Biochemist: The target is a DUF1292 domain-containing protein from Bacillales.

Target sequence: MIQVLEAGMEHNKEEGYVGRVAFQVENHKLPYEITLFSKSGRDWGYGLFFWKESGSEEQIEEVEELLEDNDELFELLVNAAKAKL

Starting minibinder: NNMSASERFAEFTEFYREQLDKLRKIRRKASKEGDEEEEEKALEGIAELVALFKAEFAKFAEKLKEEKEAEQ

Predicted structure:
Amino acid sequence: MIQVLEAGMEHNKEEGYVGRVAFQVENHKLPYEITLFSKSGRDWGYGLFFWKESGSEEQIEEVEELLEDNDELFELLVNAAKAKL
Amino acid sequence: NNMSASERFAEFTEFYREQLDKLRKIRRKASKEGDEEEEEKALEGIAELVALFKAEFAKFAEKLKEEKEAEQ
């Protein structure tokens, strides 16, 4: 379903966490990147973008809806970034 | 009230998400109606909003890196 291509995360005590994951969605032609941020490490915000090249606006909207409706998928991306601390 | 860089960025992200949702609704409606001019306008607005978010995220990420280096 989702394949992680690259992942990274940085942390400091005062500002919290900043992460980035590049990933591919099954049956989508172009990959995405997600930026992740959290002060506490428990509540996460994100921004979702195309990785490198712009793709289908409908498809990126689908991905965003999947992330918002599927806590396990979102947590998978967060954990992939956290593994790089 | 001193807000941290992360708190300021979180508030900006809420604003960003609200604006993005509005623009996406406009784009989808224009696409369904075949209004190519309106759809292109919405796409341009989305691109501008995304660029703004990327700039704000880059500022926050740079601040986080500077503070990490100071901790070491």

Structural biologist: The structures, and every verdict on binding, are computed rather than measured.

Biochemist: True or false: F9G in the binder would boost its affinity.

Structural biologist: False; predicted affinity goes down. F9, in the binder's first helix, rests against target F37, which glycine hardly reaches. Binder T13 loses that ring too, so the likely cost is lost hydrophobic packing. The starting design remains the incumbent, the best so far and the base for each trial until it is beaten.

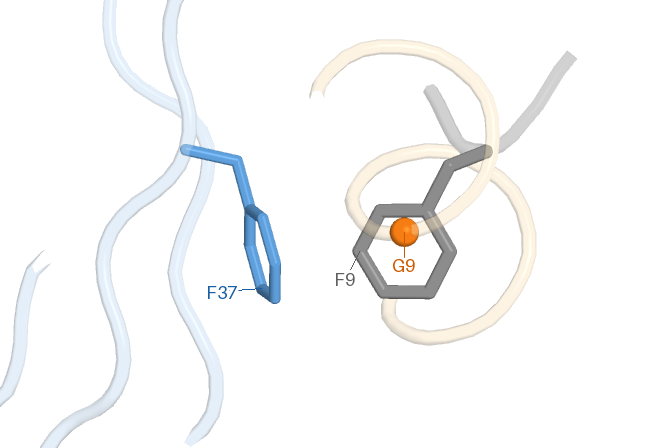
F9G beside target F37, with the old side chain gray, the new one orange and target residues blue. Only one of the repeated predictions is pictured each time, with dashes for its possible hydrogen bonds; the text goes by what most predictions agree on, which may be fewer bonds.

Biochemist: I'm worried R28M/L43S might wreck binding. Should I be?

Structural biologist: Yes, binding is predicted to worsen. R28 in helix 1 forms a salt bridge with target E61, and L43 in helix 2 lies against target E57. Neither replacement keeps a steady contact, and this trial cannot separate their costs.

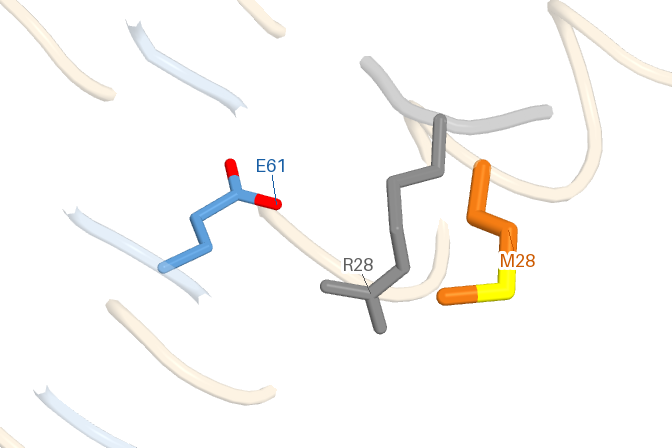
R28M beside target E61.

Biochemist: Does I46W strengthen the binder's hold?

Structural biologist: No, predicted binding gets far weaker. I46 in helix 2 only grazes target E57. With tryptophan the binder cannot be placed reliably, so there are no new contacts to interpret. The large ring may simply not fit.

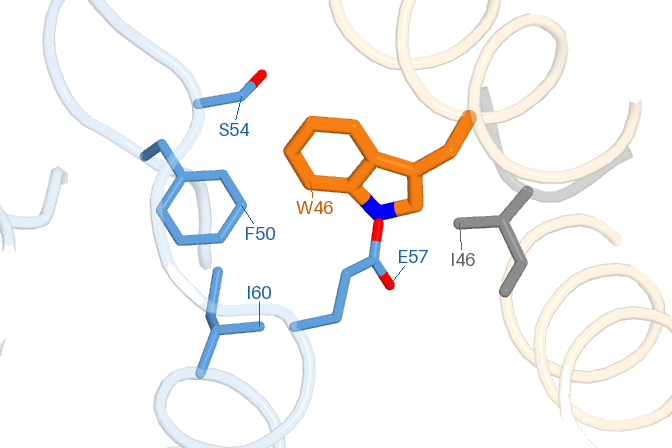
I46W with target F50, S54, E57 and I60.

Biochemist: Does F60H tend to improve or spoil binding?

Structural biologist: Neither, by the predictions. F60 in helix 2 sits against target E15 and V18. Histidine only brushes them, and binder S6 loses its contacts with E15. Close packing here seems dispensable, but a tie leaves the incumbent in place.

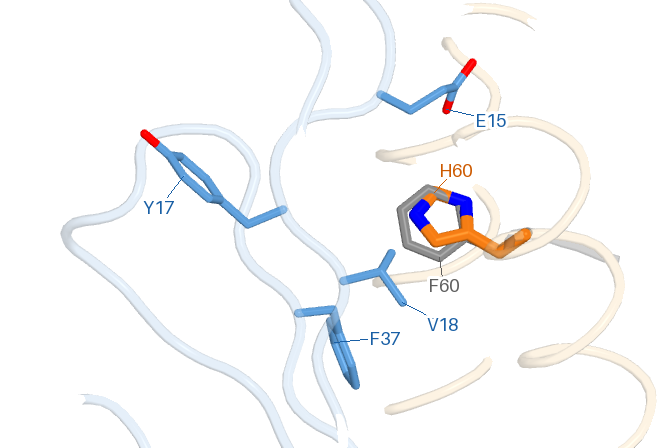
F60H with target E15, Y17, V18 and F37.

Biochemist: Does R24M make this a better binder?

Structural biologist: No, it is predicted to be far worse. R24 in helix 1 makes salt bridges with target E57 and E64 and leans on E61. The methionine variant has no dependable bound arrangement. I infer that this acidic target helix needs the positive charge, which methionine lacks.

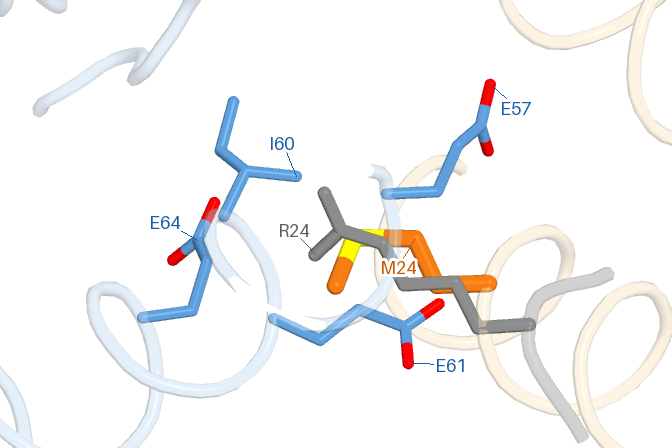
R24M with target E57, I60, E61 and E64.

Biochemist: Where does L64Y/E71Q stand relative to the incumbent?

Structural biologist: Level with it in predicted binding. L64 in helix 2 nestles among target E10, H11, E15, Y17 and V18. Tyrosine covers much the same patch, trading a backbone hydrogen bond with target N12 for a bond to the backbone of target G16. Binder E71 only skims the target, and glutamine makes no lasting contact.

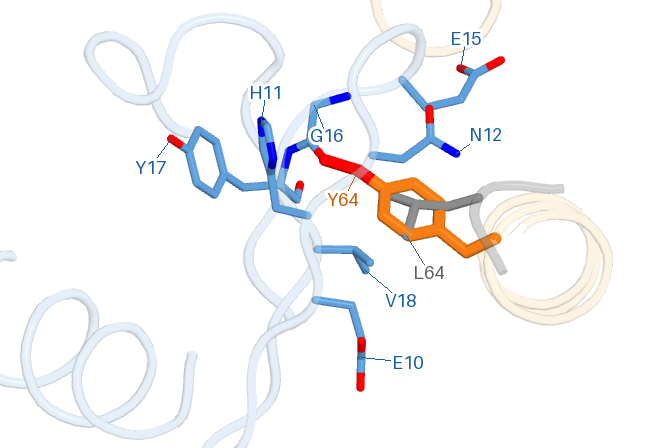
L64Y with target E10, H11, N12, E15, G16, Y17 and V18.

Biochemist: True or false: R17Q would raise affinity.

Structural biologist: False; computed affinity stays level. R17 in helix 1 forms salt bridges with target E64 and E68 and hydrogen-bonds to the backbone of target Y46. Glutamine offers just a hydrogen bond to E64, so a neutral polar contact may suffice here.

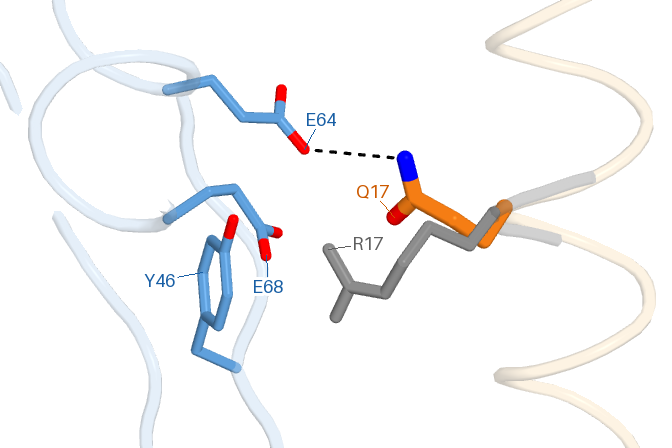
R17Q with target Y46, E64 and E68.

Biochemist: Should I worry that F53Y might ruin binding?

Structural biologist: No, it is predicted to enhance binding greatly. F53 in helix 2 lies against target G47 and F49. Tyrosine keeps only the F49 contact, and binder R24 loses its salt bridge with target E57, so the contacts don't explain the gain. The hydroxyl might suit a partly polar environment. F53Y is carried forward in the new incumbent.

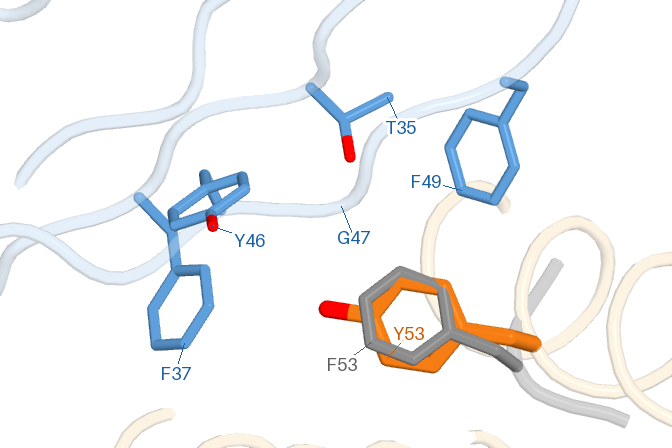
F53Y with target T35, F37, Y46, G47 and F49.

Biochemist: Does R17S/F60M tighten the binder's grip?

Structural biologist: No, modelled binding gets weaker. Serine loses all of R17's contacts with target Y46, E64 and E68, while methionine keeps target V18 but lets go of E15. Each position tolerated a different mutation earlier. Serine may be too short to reach where glutamine could, but either change could be responsible.

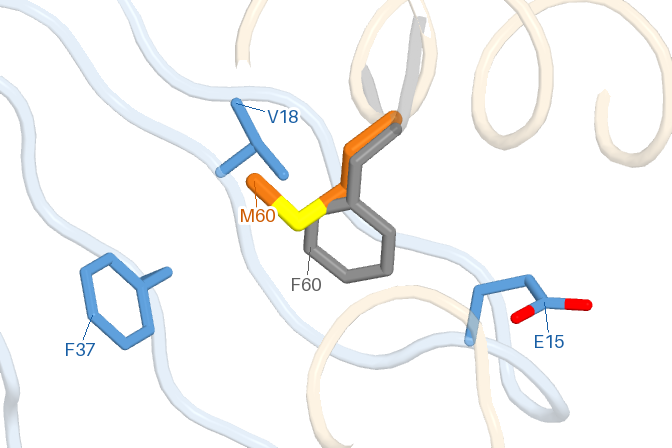
F60M with target E15, V18 and F37.

Biochemist: Is R27P likely to improve binding or spoil it?

Structural biologist: It is expected to spoil it badly. R27 in helix 1 rests on target E57 and forms salt bridges with E58 and E61. Proline holds none of these contacts and, lacking a backbone NH, may also strain the helix.

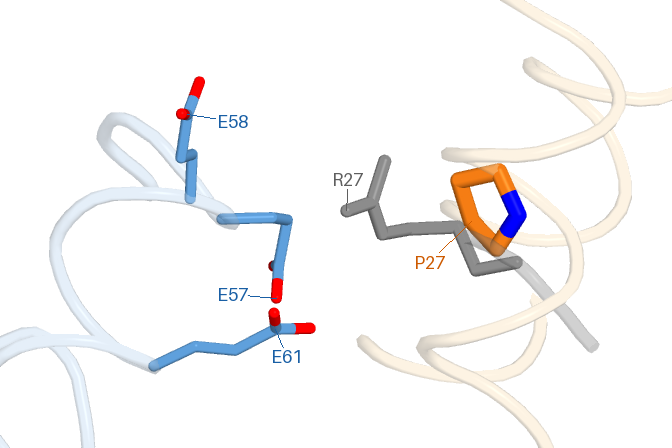
R27P with target E57, E58 and E61.

Biochemist: Is the binder better with F57M?

Structural biologist: No, much worse in the predictions. Binder F57, in helix 2, presses on V18 and T35 in the target's strands. Methionine keeps T35 but exchanges V18 for target F49, and binder L64 loses touch with target E15 and Y17. A flat, rigid ring probably seats this helix better than a flexible chain does.

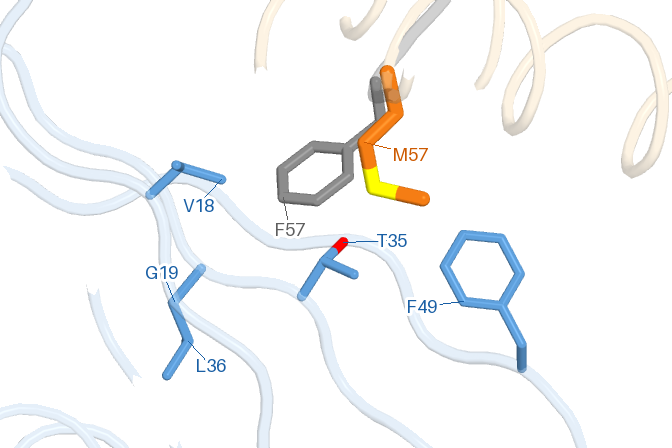
F57M with target V18, G19, T35, L36 and F49.

Biochemist: How does R27D compare with the incumbent?

Structural biologist: It falls far behind in computed binding. Aspartate loses the arginine's contacts with target E57, E58 and E61 and brings a negative charge near them. Binder R24 gains salt bridges, without rescuing the design. Since proline also fares badly, losing the arginine is the likely common cause.

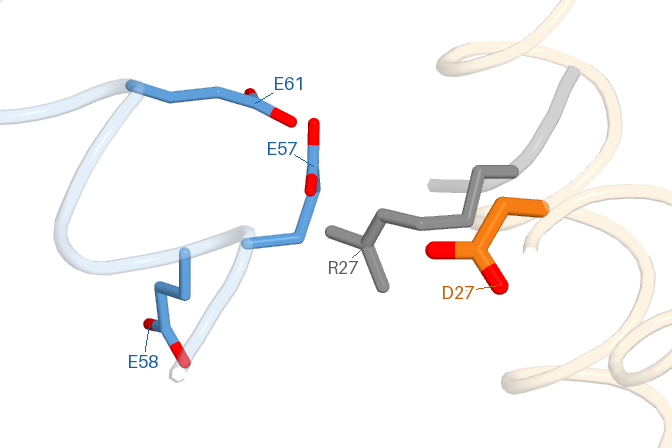
R27D with target E57, E58 and E61.

Biochemist: True or false: Y16W/Y53V would increase affinity.

Structural biologist: False; predicted affinity drops sharply. Y16 in helix 1 scarcely meets target L48 and F49, whereas tryptophan settles against G47 and F49. Valine at 53 still touches F49, but binder L64 loses contacts with target H11 and N12. Given the gain from F53Y, I suspect the loss of that tyrosine, though neither mutation is tested alone.

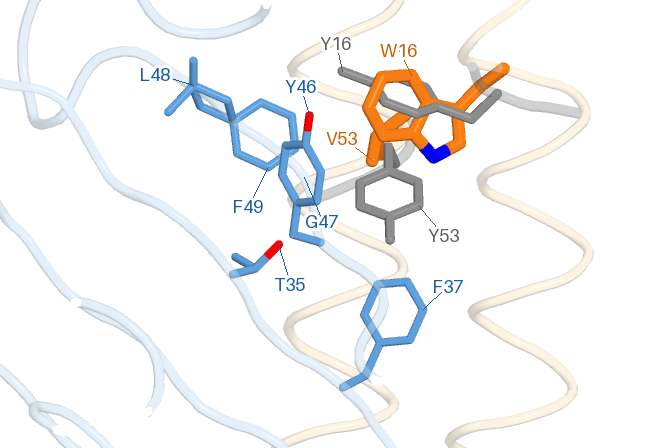
Y16W/Y53V with target T35, F37, Y46, G47, L48 and F49.

Biochemist: I'm concerned R24M/E71Q might damage binding. Should I be?

Structural biologist: Yes, it is predicted to worsen greatly. Methionine still lies against target E61 but cannot form the salt bridge with E64. Glutamine loses the hydrogen bond that binder E71 makes, in this incumbent, to the backbone of target K13. R24M alone was very harmful in the starting design, making it the likelier cause.

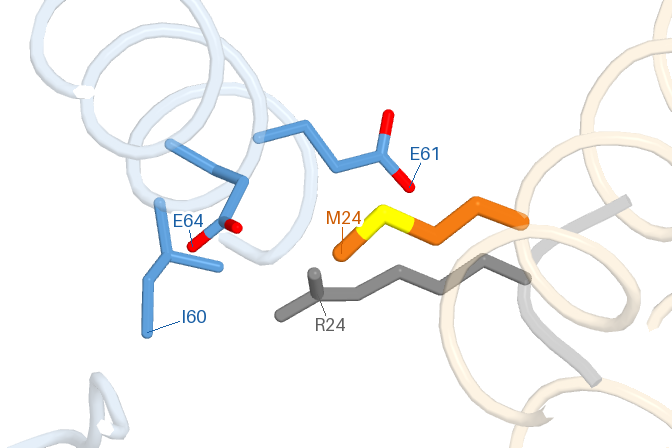
R24M with target I60, E61 and E64.

Biochemist: Does S4H strengthen the hold on the target?

Structural biologist: No, predicted binding stays roughly where it was. S4, in the loop before helix 1, is only in glancing contact with target E15 and K39. Histidine touches and hydrogen-bonds to target E14, but a bond between loops may gain little over bonding to water. The incumbent stands.

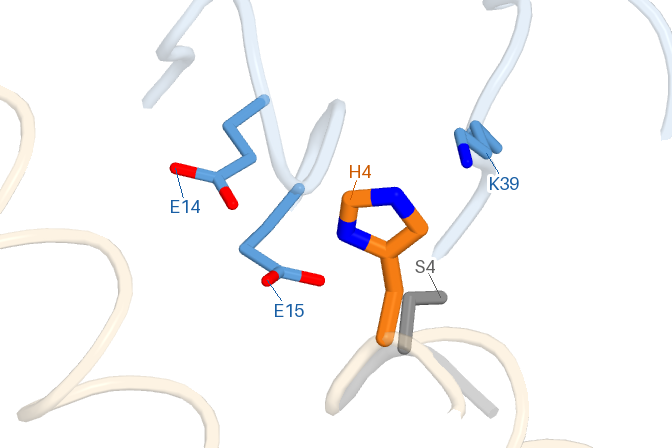
S4H with target E14, E15 and K39.

Biochemist: Would S6Y/E67L help or harm binding?

Structural biologist: It is predicted to help. In helix 1, tyrosine keeps S6's backbone hydrogen bond to target E15 and adds packing against F37, S38 and K39. In helix 2, E67 sits near the like-charged target E15. Leucine removes that charge, contacts target N12 and E15, and bonds to N12 through its backbone. Added packing, reduced repulsion or both could account for the gain. Both mutations join F53Y in the incumbent.

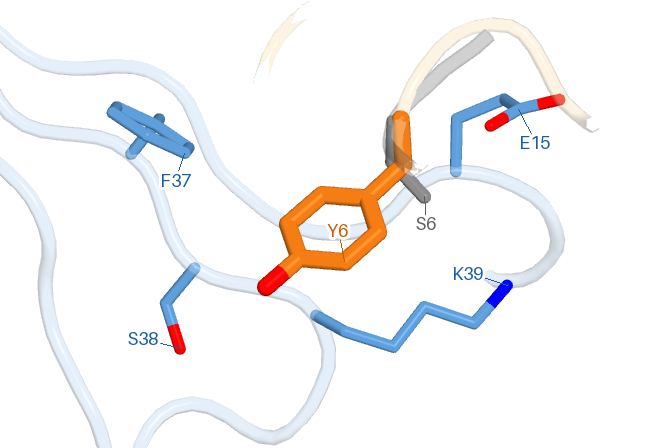
S6Y with target E15, F37, S38 and K39.

Biochemist: Does L64V make for a better binder?

Structural biologist: Yes, as modelled. Valine keeps the leucine's contacts with target E10, H11 and V18 while giving up N12, E15 and Y17. Those losses don't explain an improvement, though a smaller side chain may let helix 2 settle more comfortably. L64V is kept in the new incumbent.

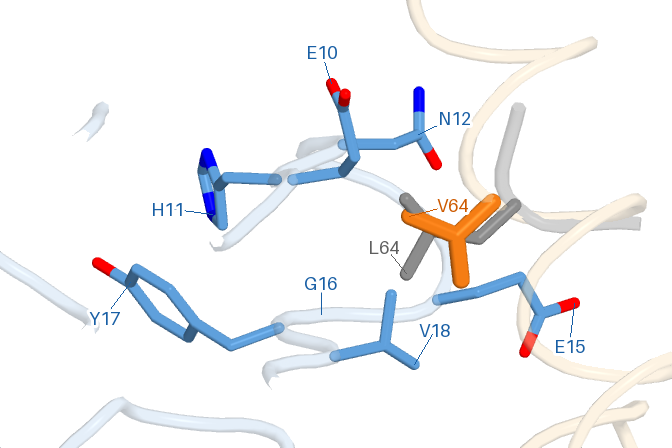
L64V with target E10, H11, N12, E15, G16, Y17 and V18.

Biochemist: Where does K54R/L67R stand against the incumbent?

Structural biologist: Behind it in predicted binding. Both sit in helix 2. Arginine at 54 stays against target F49 and adds a salt bridge with E33. Arginine at 67 pairs with target E14 and E15 but loses the leucine's backbone bond to N12, and binder E71 loses its bond to N12 too. The new salt bridges may not repay those losses and the cost of shedding water, but the blame cannot be divided.

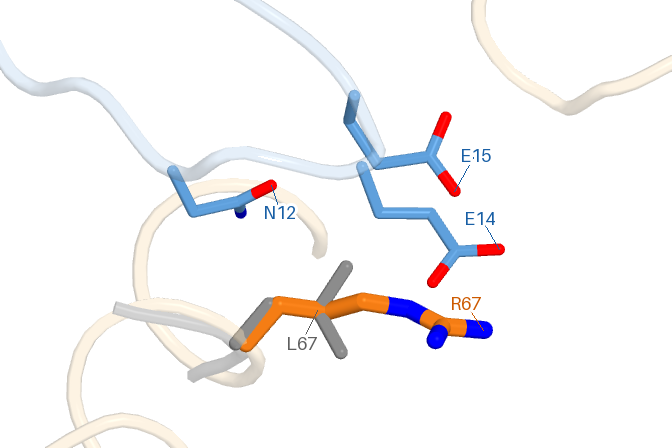
L67R with target N12, E14 and E15.

Biochemist: Which design is best overall?

Structural biologist: The one carrying S6Y/F53Y/L64V/E67L. It is predicted to bind far better than the start, with a confidently modelled interface.

Its sequence: NNMSAYERFAEFTEFYREQLDKLRKIRRKASKEGDEEEEEKALEGIAELVALYKAEFAKFAEKVKELKEAEQ

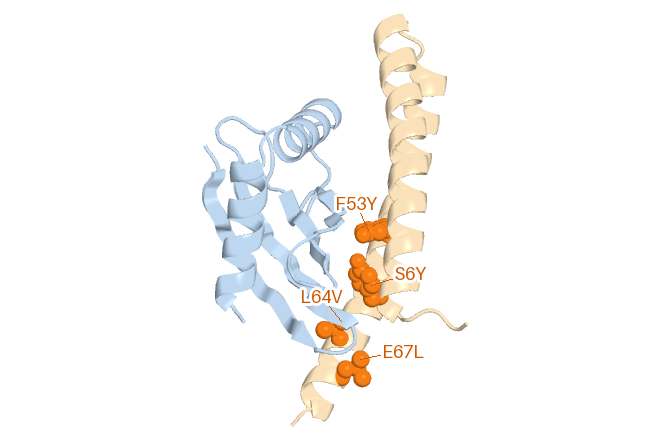
The final complex, with the target pale blue, the binder pale orange and side chains that differ from the start as orange spheres.

Biochemist: What does this target want from a binder?

Structural biologist: The predictions favor positive charge facing the target's acidic E57, E58, E61 and E64. Binder R24 and R27 have the clearest support. Binder R28 and L43 are implicated only as a pair, and position 17 accepts a neutral glutamine.

Across the target's strands, they favor aromatic rings: binder F9 on target F37, binder Y53 on target F49, and binder F57 on target V18 and T35. Binder position 60 is more forgiving. Near target E10 to V18, they prefer a compact valine at binder 64, and tyrosine at 6 together with leucine at 67 is also favored.

They argue against removing the arginine at binder 24 or 27, giving up the ring at 9 or 57, and putting tryptophan at 46. Extra hydrogen bonds or salt bridges to the target's E14 and E15 are no guarantee of better predicted binding.